Scientist: The site is crowded with aspartates and glutamates, with aromatic rings scattered among them. How does a nanobody pay for stripping water from so many charges? The target is a DUF7683 domain-containing protein from Chryseobacterium.

Target sequence: MKIVRVIEEFRKEDDYLVKEYILNIDPEKILATLDDLILSDDDYPDEIYDSYFLSKSQLKKLVPFMTEGINPNMDKFIYQLSCYEDNG

Starting nanobody: QVQLQESGGGLEQPGGSLRLSCATSGVLYNIRAMGWYRQAPGKQRELVATFFTTSDPQYADFVEGRFTISRDNAKNTVYLQMNGLRPEDTAVYYCHALQRERLRRYSEDYWGQGTQVTVSS

Backbone model:
Amino acid sequence: MKIVRVIEEFRKEDDYLVKEYILNIDPEKILATLDDLILSDDDYPDEIYDSYFLSKSQLKKLVPFMTEGINPNMDKFIYQLSCYEDNG
Amino acid sequence: QVQLQESGGGLEQPGGSLRLSCATSGVLYNIRAMGWYRQAPGKQRELVATFFTTSDPQYADFVEGRFTISRDNAKNTVYLQMNGLRPEDTAVYYCHALQRERLRRYSEDYWGQGTQVTVSS
Repeated sequence: MKIVRVIEEFRKEDDYLVKEYILNIDPEKILATLDDLILSDDDYPDEIYDSYFLSKSQLKKLVPFMTEGINPNMDKFIYQLSCYEDNG
Repeated sequence: QVQLQESGGGLEQPGGSLRLSCATSGVLYNIRAMGWYRQAPGKQRELVATFFTTSDPQYADFVEGRFTISRDNAKNTVYLQMNGLRPEDTAVYYCHALQRERLRRYSEDYWGQGTQVTVSS
């Protein structure tokens, strides 16, 4: 099973997903990087399969793990840490 | 998986009020939208009111300020306060949630069983 981890960029106006930014990161590094991340009750530290809203400071901490640059606009967009299974 | 249960429907007179409730169970994280739709006999299901997690509530034009959607995060419950009821509000009212599924690239719709609202003519 291959997990693709992303930062999702949603337009605040209508919650439209406008872009996904690929992250090269695993769960251990996510938790080490985002030490304020609270996992949902049934999402385990070696999984992190749910989506989580990112603060501006959390987003900035993830920049080193991004495969392309991001110019965040927290006035117009909402950002989530998320993932999906890549089936090929 | 989110499960939704509506309550609070019933029979009312024109000008009356009802408060609908939607209790949620299961995992509540990753809810993108939550709100209410309605379907009258022979008509298509239509939006009434919804919260997006990132914005103020949105209402259909026919609501005309008569209904108010609200949320009690402590109880994981969404409400629809319906005032100034009219016969054309008669319909089955469905709770709706849009939730991102784990390990999927898209969100899925979840629907309650519906609660009947009848406003006498």

Colleague: All structures and effects on binding here are computed, and none has been tested experimentally. Numbering runs sequentially along each chain, without an antibody scheme. Each variant is built on the best design so far, the reference, and compared with it.

Scientist: Would F52H and D56I in the binder's CDR2, with S107Y in CDR3, make it better?

Colleague: The start has no reliable pose, so the old contacts are unknown. Probably, yes, and this becomes the reference. His52 rests against target Asp15, while Tyr107 hydrogen-bonds to target Glu8 and leans on Phe10. Ile56 has no consistent partner. Tyrosine plausibly suits an acid beside a ring, but no change is isolated.

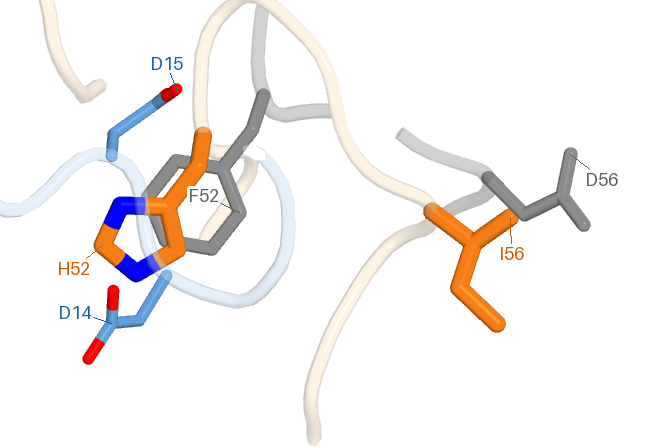
F52H and D56I near target Asp14 and Asp15, with old side chains gray, new ones orange and target residues blue. These views use one predicted model apiece and draw its polar contacts as dashes; the text goes by what most predictions agree on, which may be fewer bonds.

Scientist: How does N30T, R104K and R105G compare in affinity? Binder Asn30, in CDR1, hydrogen-bonds to target Ser51 and Gln80. Arg104 grazes target Cys83 and Tyr84, and Arg105 pairs with Glu20 while lying against Tyr84.

Colleague: It falls short in the prediction, with no dependable pose. Glycine cannot form Arg105's salt bridge, which may contribute.

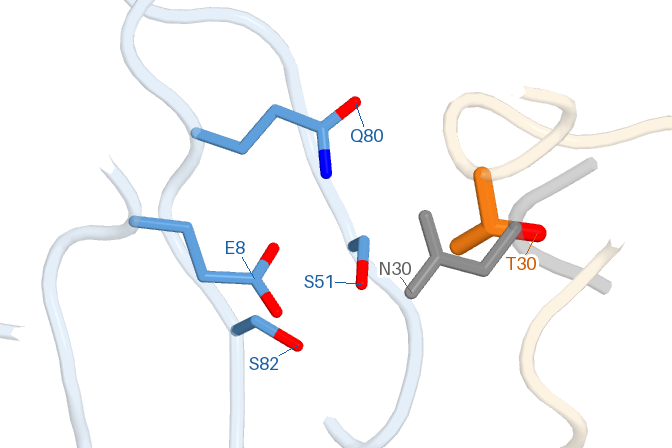
N30T beside target Ser51 and Gln80.

Scientist: What do N30G, L103E and Y107W do to affinity? Besides Asn30 and Tyr107, they replace Leu103, which sits against target Tyr49 and shares a backbone hydrogen bond with Glu85.

Colleague: They reduce predicted affinity sharply, leaving no trustworthy pose. Glutamate brings negative charge to an acidic surface and tryptophan lacks tyrosine's hydroxyl, so either could be responsible.

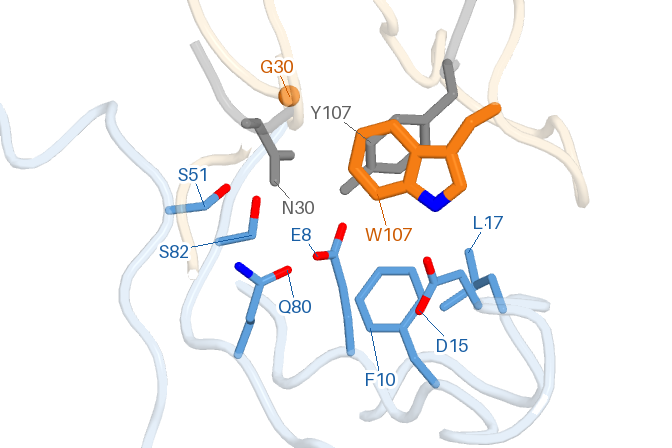
Y107W and N30G with target Glu8, Phe10, Ser51 and Gln80.

Scientist: Could V27A, R102Y and R105T cost some grip? Binder Val27 brushes target Asp42, Arg102 bridges to Asp42 and Asp50 alongside Tyr49, and Arg105 holds Glu20.

Colleague: Yes, the modeled grip loosens and the pose becomes uncertain. Removing positive partners for those acids is the likely reason.

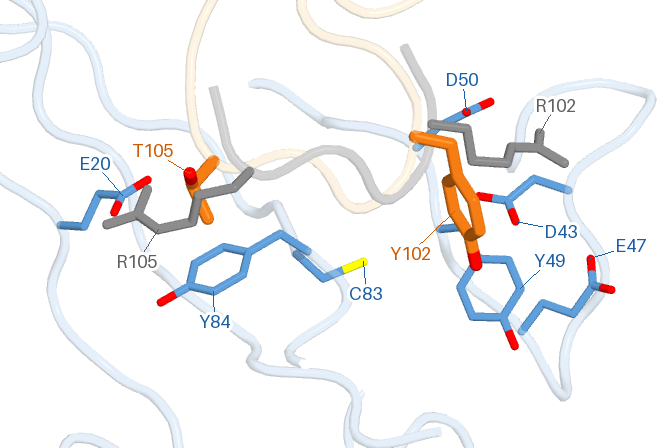
R102Y and R105T overlaid on the reference pose, near target Glu20, Tyr49, Asp50 and Tyr84.

Scientist: Do T53Y, R105E and Y107I leave binding intact? Binder Thr53 touches target Phe53 and has a backbone hydrogen bond to Asp15; Arg105 and Tyr107 engage Glu20 and Glu8.

Colleague: No, predicted binding is badly impaired, and no pose is convincing. Glu105 would face a like charge, and Ile107 cannot hydrogen-bond through its side chain.

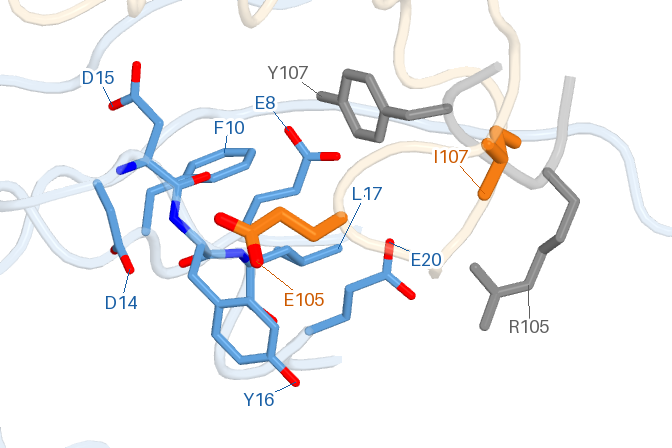
Y107I and R105E overlaid on the reference pose, near target Glu8, Phe10 and Glu20.

Scientist: Would Y29S, N30G and H52W improve the binder? Its Tyr29 lies against target Asp50, Asn30 bonds to Ser51 and Gln80, and His52 meets Asp15.

Colleague: Probably not; it looks unchanged, so the reference stays. Ser29 hydrogen-bonds to Asp50, Trp52 still meets Asp15, and Gly30 has no lasting contact. Binder Arg102 gains contact with target Asp43 and Asp50, while Arg100 loses its salt bridge to Glu20. Gains and losses may cancel.

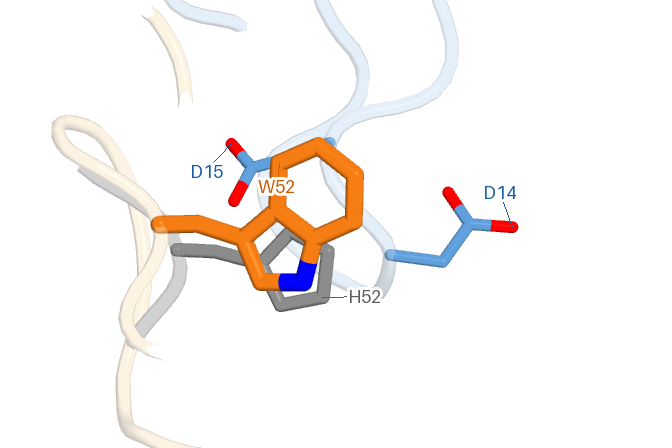
H52W beside target Asp14 and Asp15.

Scientist: How does Q58N compare? Binder Gln58, in CDR2, only skims target Glu13.

Colleague: It matches the reference closely in predicted affinity and is not kept. The shorter amide hydrogen-bonds to Glu13's backbone, perhaps offset by binder Asn30 and Thr54 losing their packing against target Ser51 and Ile78.

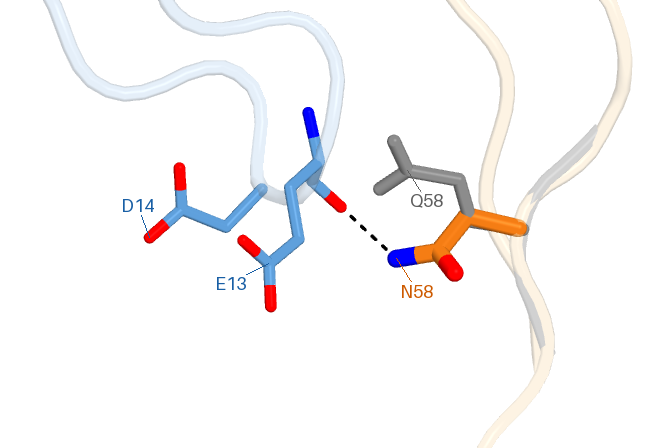
Q58N near target Glu13 and Asp14, with the old binder overlaid on the new pose.

Scientist: What does R100A do? Binder Arg100, in CDR3, forms salt bridges with target Glu8 and Glu20 and hydrogen-bonds to Ser82.

Colleague: It reduces predicted affinity, and the pose is no longer reliable. A methyl group presumably leaves that polar patch without a partner.

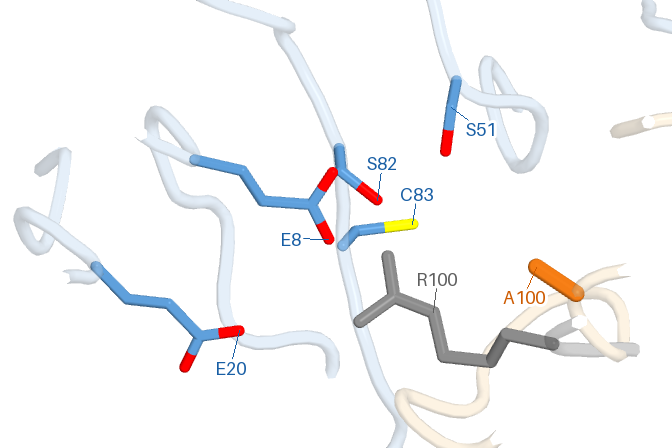
R100A among target Glu8, Glu20 and Ser82.

Scientist: Could R100K, replacing the same arginine, cost some grip?

Colleague: No, the modeled grip tightens, and this is the new reference. Lys100 hydrogen-bonds to target Ser82 and the backbone of Cys83, and binder Arg102 gains contact with target Asp43. Arginine's salt bridges are absent here, so a compact, positive hydrogen-bond donor may matter more than those particular pairings.

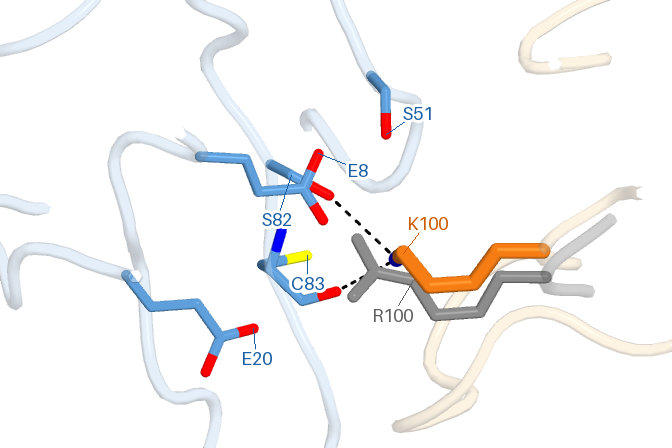
R100K with target Glu8, Glu20, Ser82 and Cys83.

Scientist: Do N30D, L103V and Y107D leave binding intact? The old binder residues meet target Ser51 and Gln80, Tyr49 and Glu85, and Glu8 and Phe10, respectively.

Colleague: No, they severely impair predicted binding, with no settled pose. The added carboxylates are probably repelled by this surface, which obscures valine's own effect.

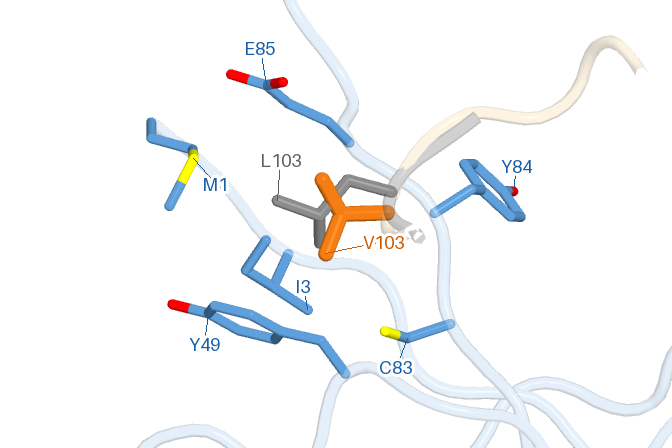
L103V near target Tyr49, Tyr84 and Glu85.

Scientist: Would L28I, Y29R and Q58N make it better? Binder Tyr29 rests against target Asp50, while Leu28 and Gln58 have no stable contacts in this reference.

Colleague: Probably, yes, and all three carry forward. Arg29 forms salt bridges with target Asp42 and Asp50, Ile28 stays clear, and Asn58 grazes target Glu13. Charge pairing is the likeliest explanation, since Q58N alone looked neutral earlier, though Arg29 is not isolated.

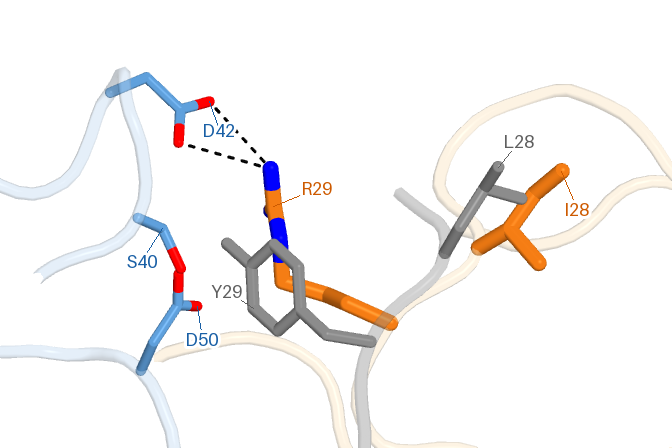
Y29R and L28I near target Ser40, Asp42 and Asp50.

Scientist: How does P57I compare? Binder Pro57, in CDR2, has no consistent contact with the target.

Colleague: It outperforms the reference in the prediction and replaces it. Ile57 has no regular partner either, so contacts do not explain the gain. Removing proline might free the backbone.

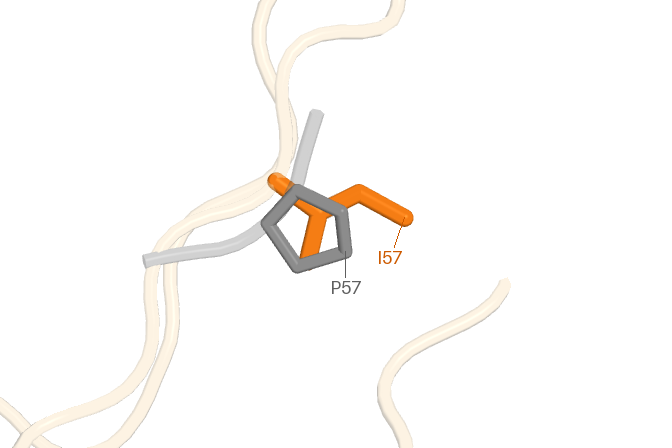
P57I, with no target residue close enough to draw.

Scientist: What do R32V, R104F and Y107N do? Binder Arg32 lies against target Phe10 and pairs with Asp15. Arg104 brushes Cys83 and Tyr84. Tyr107 now hydrogen-bonds to Glu8 and Gln80 and covers Phe10 and Leu17.

Colleague: They greatly reduce predicted affinity. Val32 touches Asp15 without a salt bridge, Phe104 remains peripheral, and Asn107 only skims Phe10 and Asp15. Binder Asn30 also loses its bond to target Ser51. Losing both positive charge and tyrosine's broad contact probably hurts.

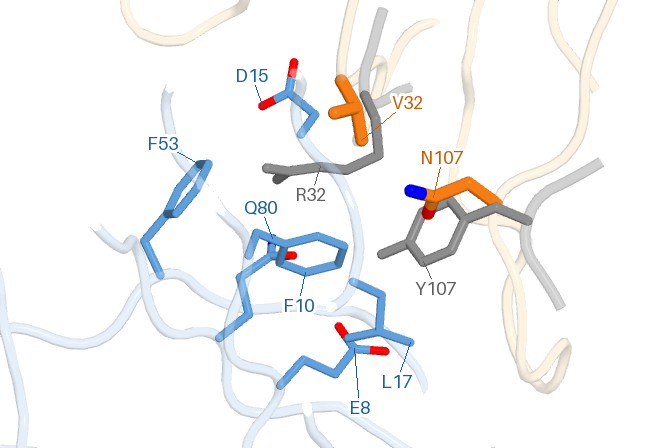
Y107N and R32V with target Glu8, Phe10, Asp15, Leu17 and Gln80.

Scientist: Could N30S alone cost some grip? Binder Asn30 still bonds to target Ser51 and Gln80.

Colleague: Yes, the modeled grip loosens greatly. Ser30 bonds to Ser51's backbone but no longer reaches Gln80. That loss may matter in this setting, although the earlier variant combining Gly30 with Ser29 and Trp52 managed without it.

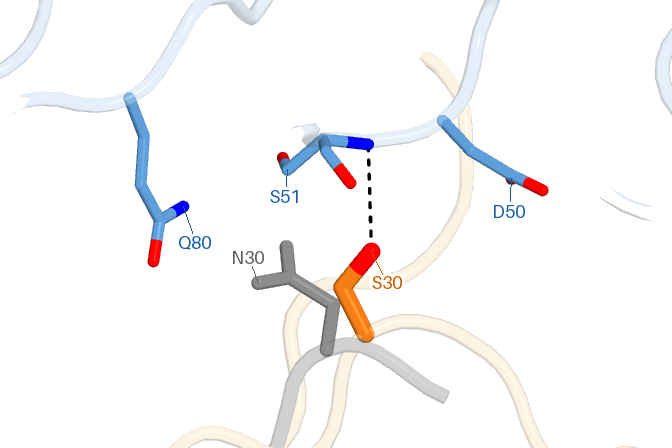
N30S beside target Asp50, Ser51 and Gln80.

Scientist: Does T53G leave binding intact? Binder Thr53 now only brushes target Asp15 and Phe53.

Colleague: No, it impairs predicted binding. Gly53 has no persistent contact, and binder Thr54 leaves target Ile78, though Asn30 gains a bond to target Ser51's backbone. Glycine may loosen CDR2 in this pose.

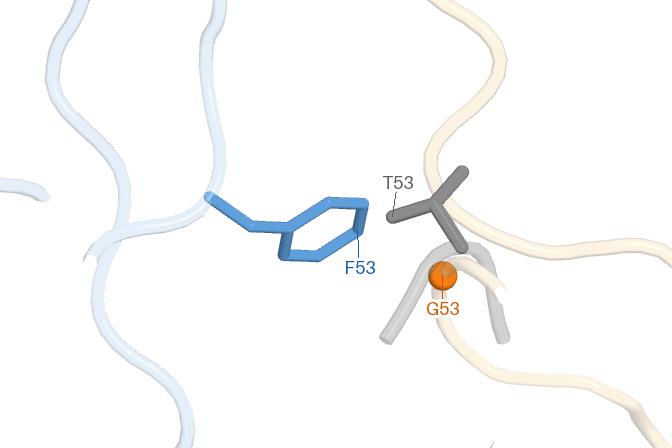
T53G near target Phe53, with the old binder overlaid on the new pose.

Scientist: Would R29Y, T54S and L103M make it better? Binder Arg29 pairs with target Asp42 and Asp50, Thr54 touches Ile78, and Leu103 meets Tyr49 and Glu85.

Colleague: Probably not; it looks far worse. Ser54 and Met103 preserve the old contacts, whereas Tyr29 only grazes the aspartates. That points toward the missing salt bridges without proving it.

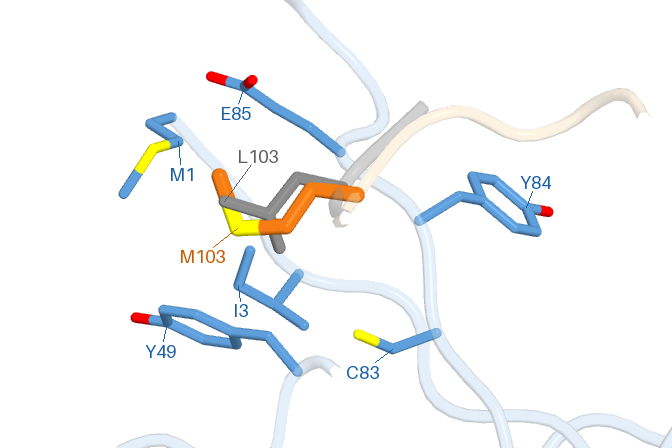
L103M near target Tyr49, Tyr84 and Glu85.

Scientist: How does R32K, A33I and T53G compare? Binder Arg32 engages target Phe10 and Asp15, Ala33 has no regular partner, and Thr53 skims Asp15 and Phe53.

Colleague: It outperforms the reference in predicted affinity and takes over. The pose shifts: Lys32 pairs with target Asp50, Ile33 nestles against Phe10 and Phe53, and Gly53 grazes Phe53. Binder framework residues Tyr37 and Leu47 reach the target's Glu13–Asp14 loop. Meanwhile, binder Asn30 loses its bond to Ser51, Thr54 leaves Ile78, and Lys100 gives up a salt bridge to Glu8 that it had in the outgoing reference. Covering the rings with isoleucine plausibly helps. Since T53G alone looked worse, its effect may depend on its neighbors.

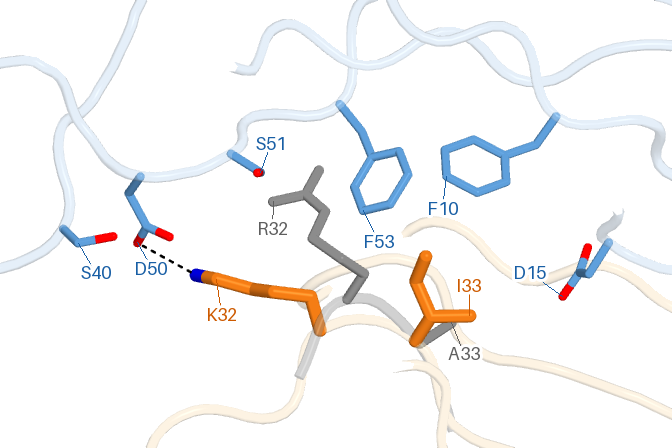
R32K and A33I near target Phe10, Asp50 and Phe53, with the old binder overlaid on the new pose.

Scientist: What do T54E, Q99T and E108D do? None of those binder residues consistently touches the target now.

Colleague: They leave predicted affinity about the same and are not kept. The replacements also stay clear, which may explain why an added acid is tolerated. Binder Lys32 and Arg102 gain contact with target Ser51 and Asp43, while Ile33 and Leu47 lose Phe53 and Glu13.

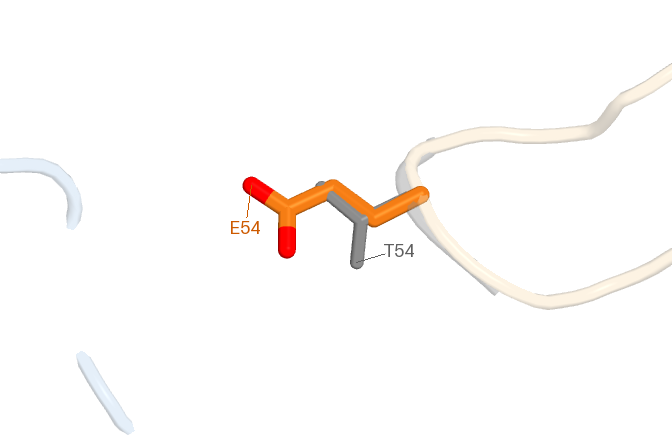
T54E, with no target residue close enough to draw.

Scientist: Which design is best overall?

Colleague: The reference carrying L28I, Y29R, R32K, A33I, F52H, T53G, D56I, P57I, Q58N, R100K and S107Y. It is predicted to bind far better than the start, with a confidently modeled interface.

Final nanobody: QVQLQESGGGLEQPGGSLRLSCATSGVIRNIKIMGWYRQAPGKQRELVATFHGTSIINYADFVEGRFTISRDNAKNTVYLQMNGLRPEDTAVYYCHALQKERLRRYYEDYWGQGTQVTVSS

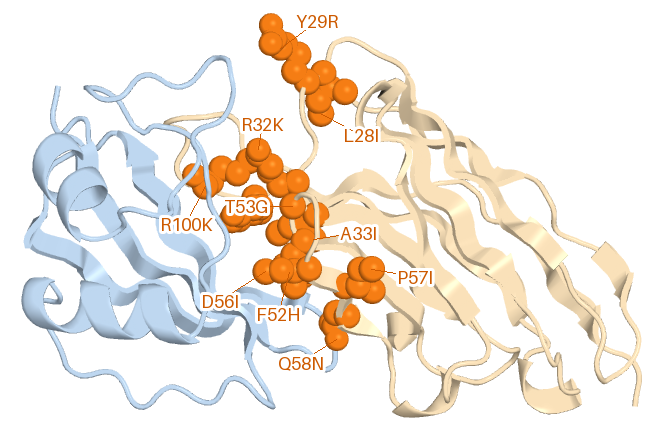
The final complex, with the target pale blue, the binder pale orange and side chains differing from the start as orange spheres.

Scientist: So what does this target want from a binder?

Colleague: The predictions favor positive side chains facing its acids: Lys32 at target Asp50, Arg102 at Asp42 and Asp50, and Arg105 at Glu20. At binder position 100 they prefer lysine, bonding to target Ser82 and Cys83.

They also favor covering its hydrophobic patches, with Ile33 against target Phe10 and Phe53, Ile56 against Phe53 and Ile78, and Leu103 against Tyr49, its backbone bonded to Glu85. Binder Tyr107 does double duty, hydrogen-bonding to target Glu8 and Gln80 while covering Phe10 and Leu17. Polar Thr50, His52 and Asn58 bond to target Asp15, and the binder's framework supports the adjoining loop.

The predictions argue against acids at binder positions 103, 105 and 107, stripping charge from 100, 102 or 105, and replacing Tyr107, though much of that evidence comes from combined changes. Arg29 and Asn30 looked useful before the pose shifted but are not among the final contacts, so their value may depend on how the binder sits.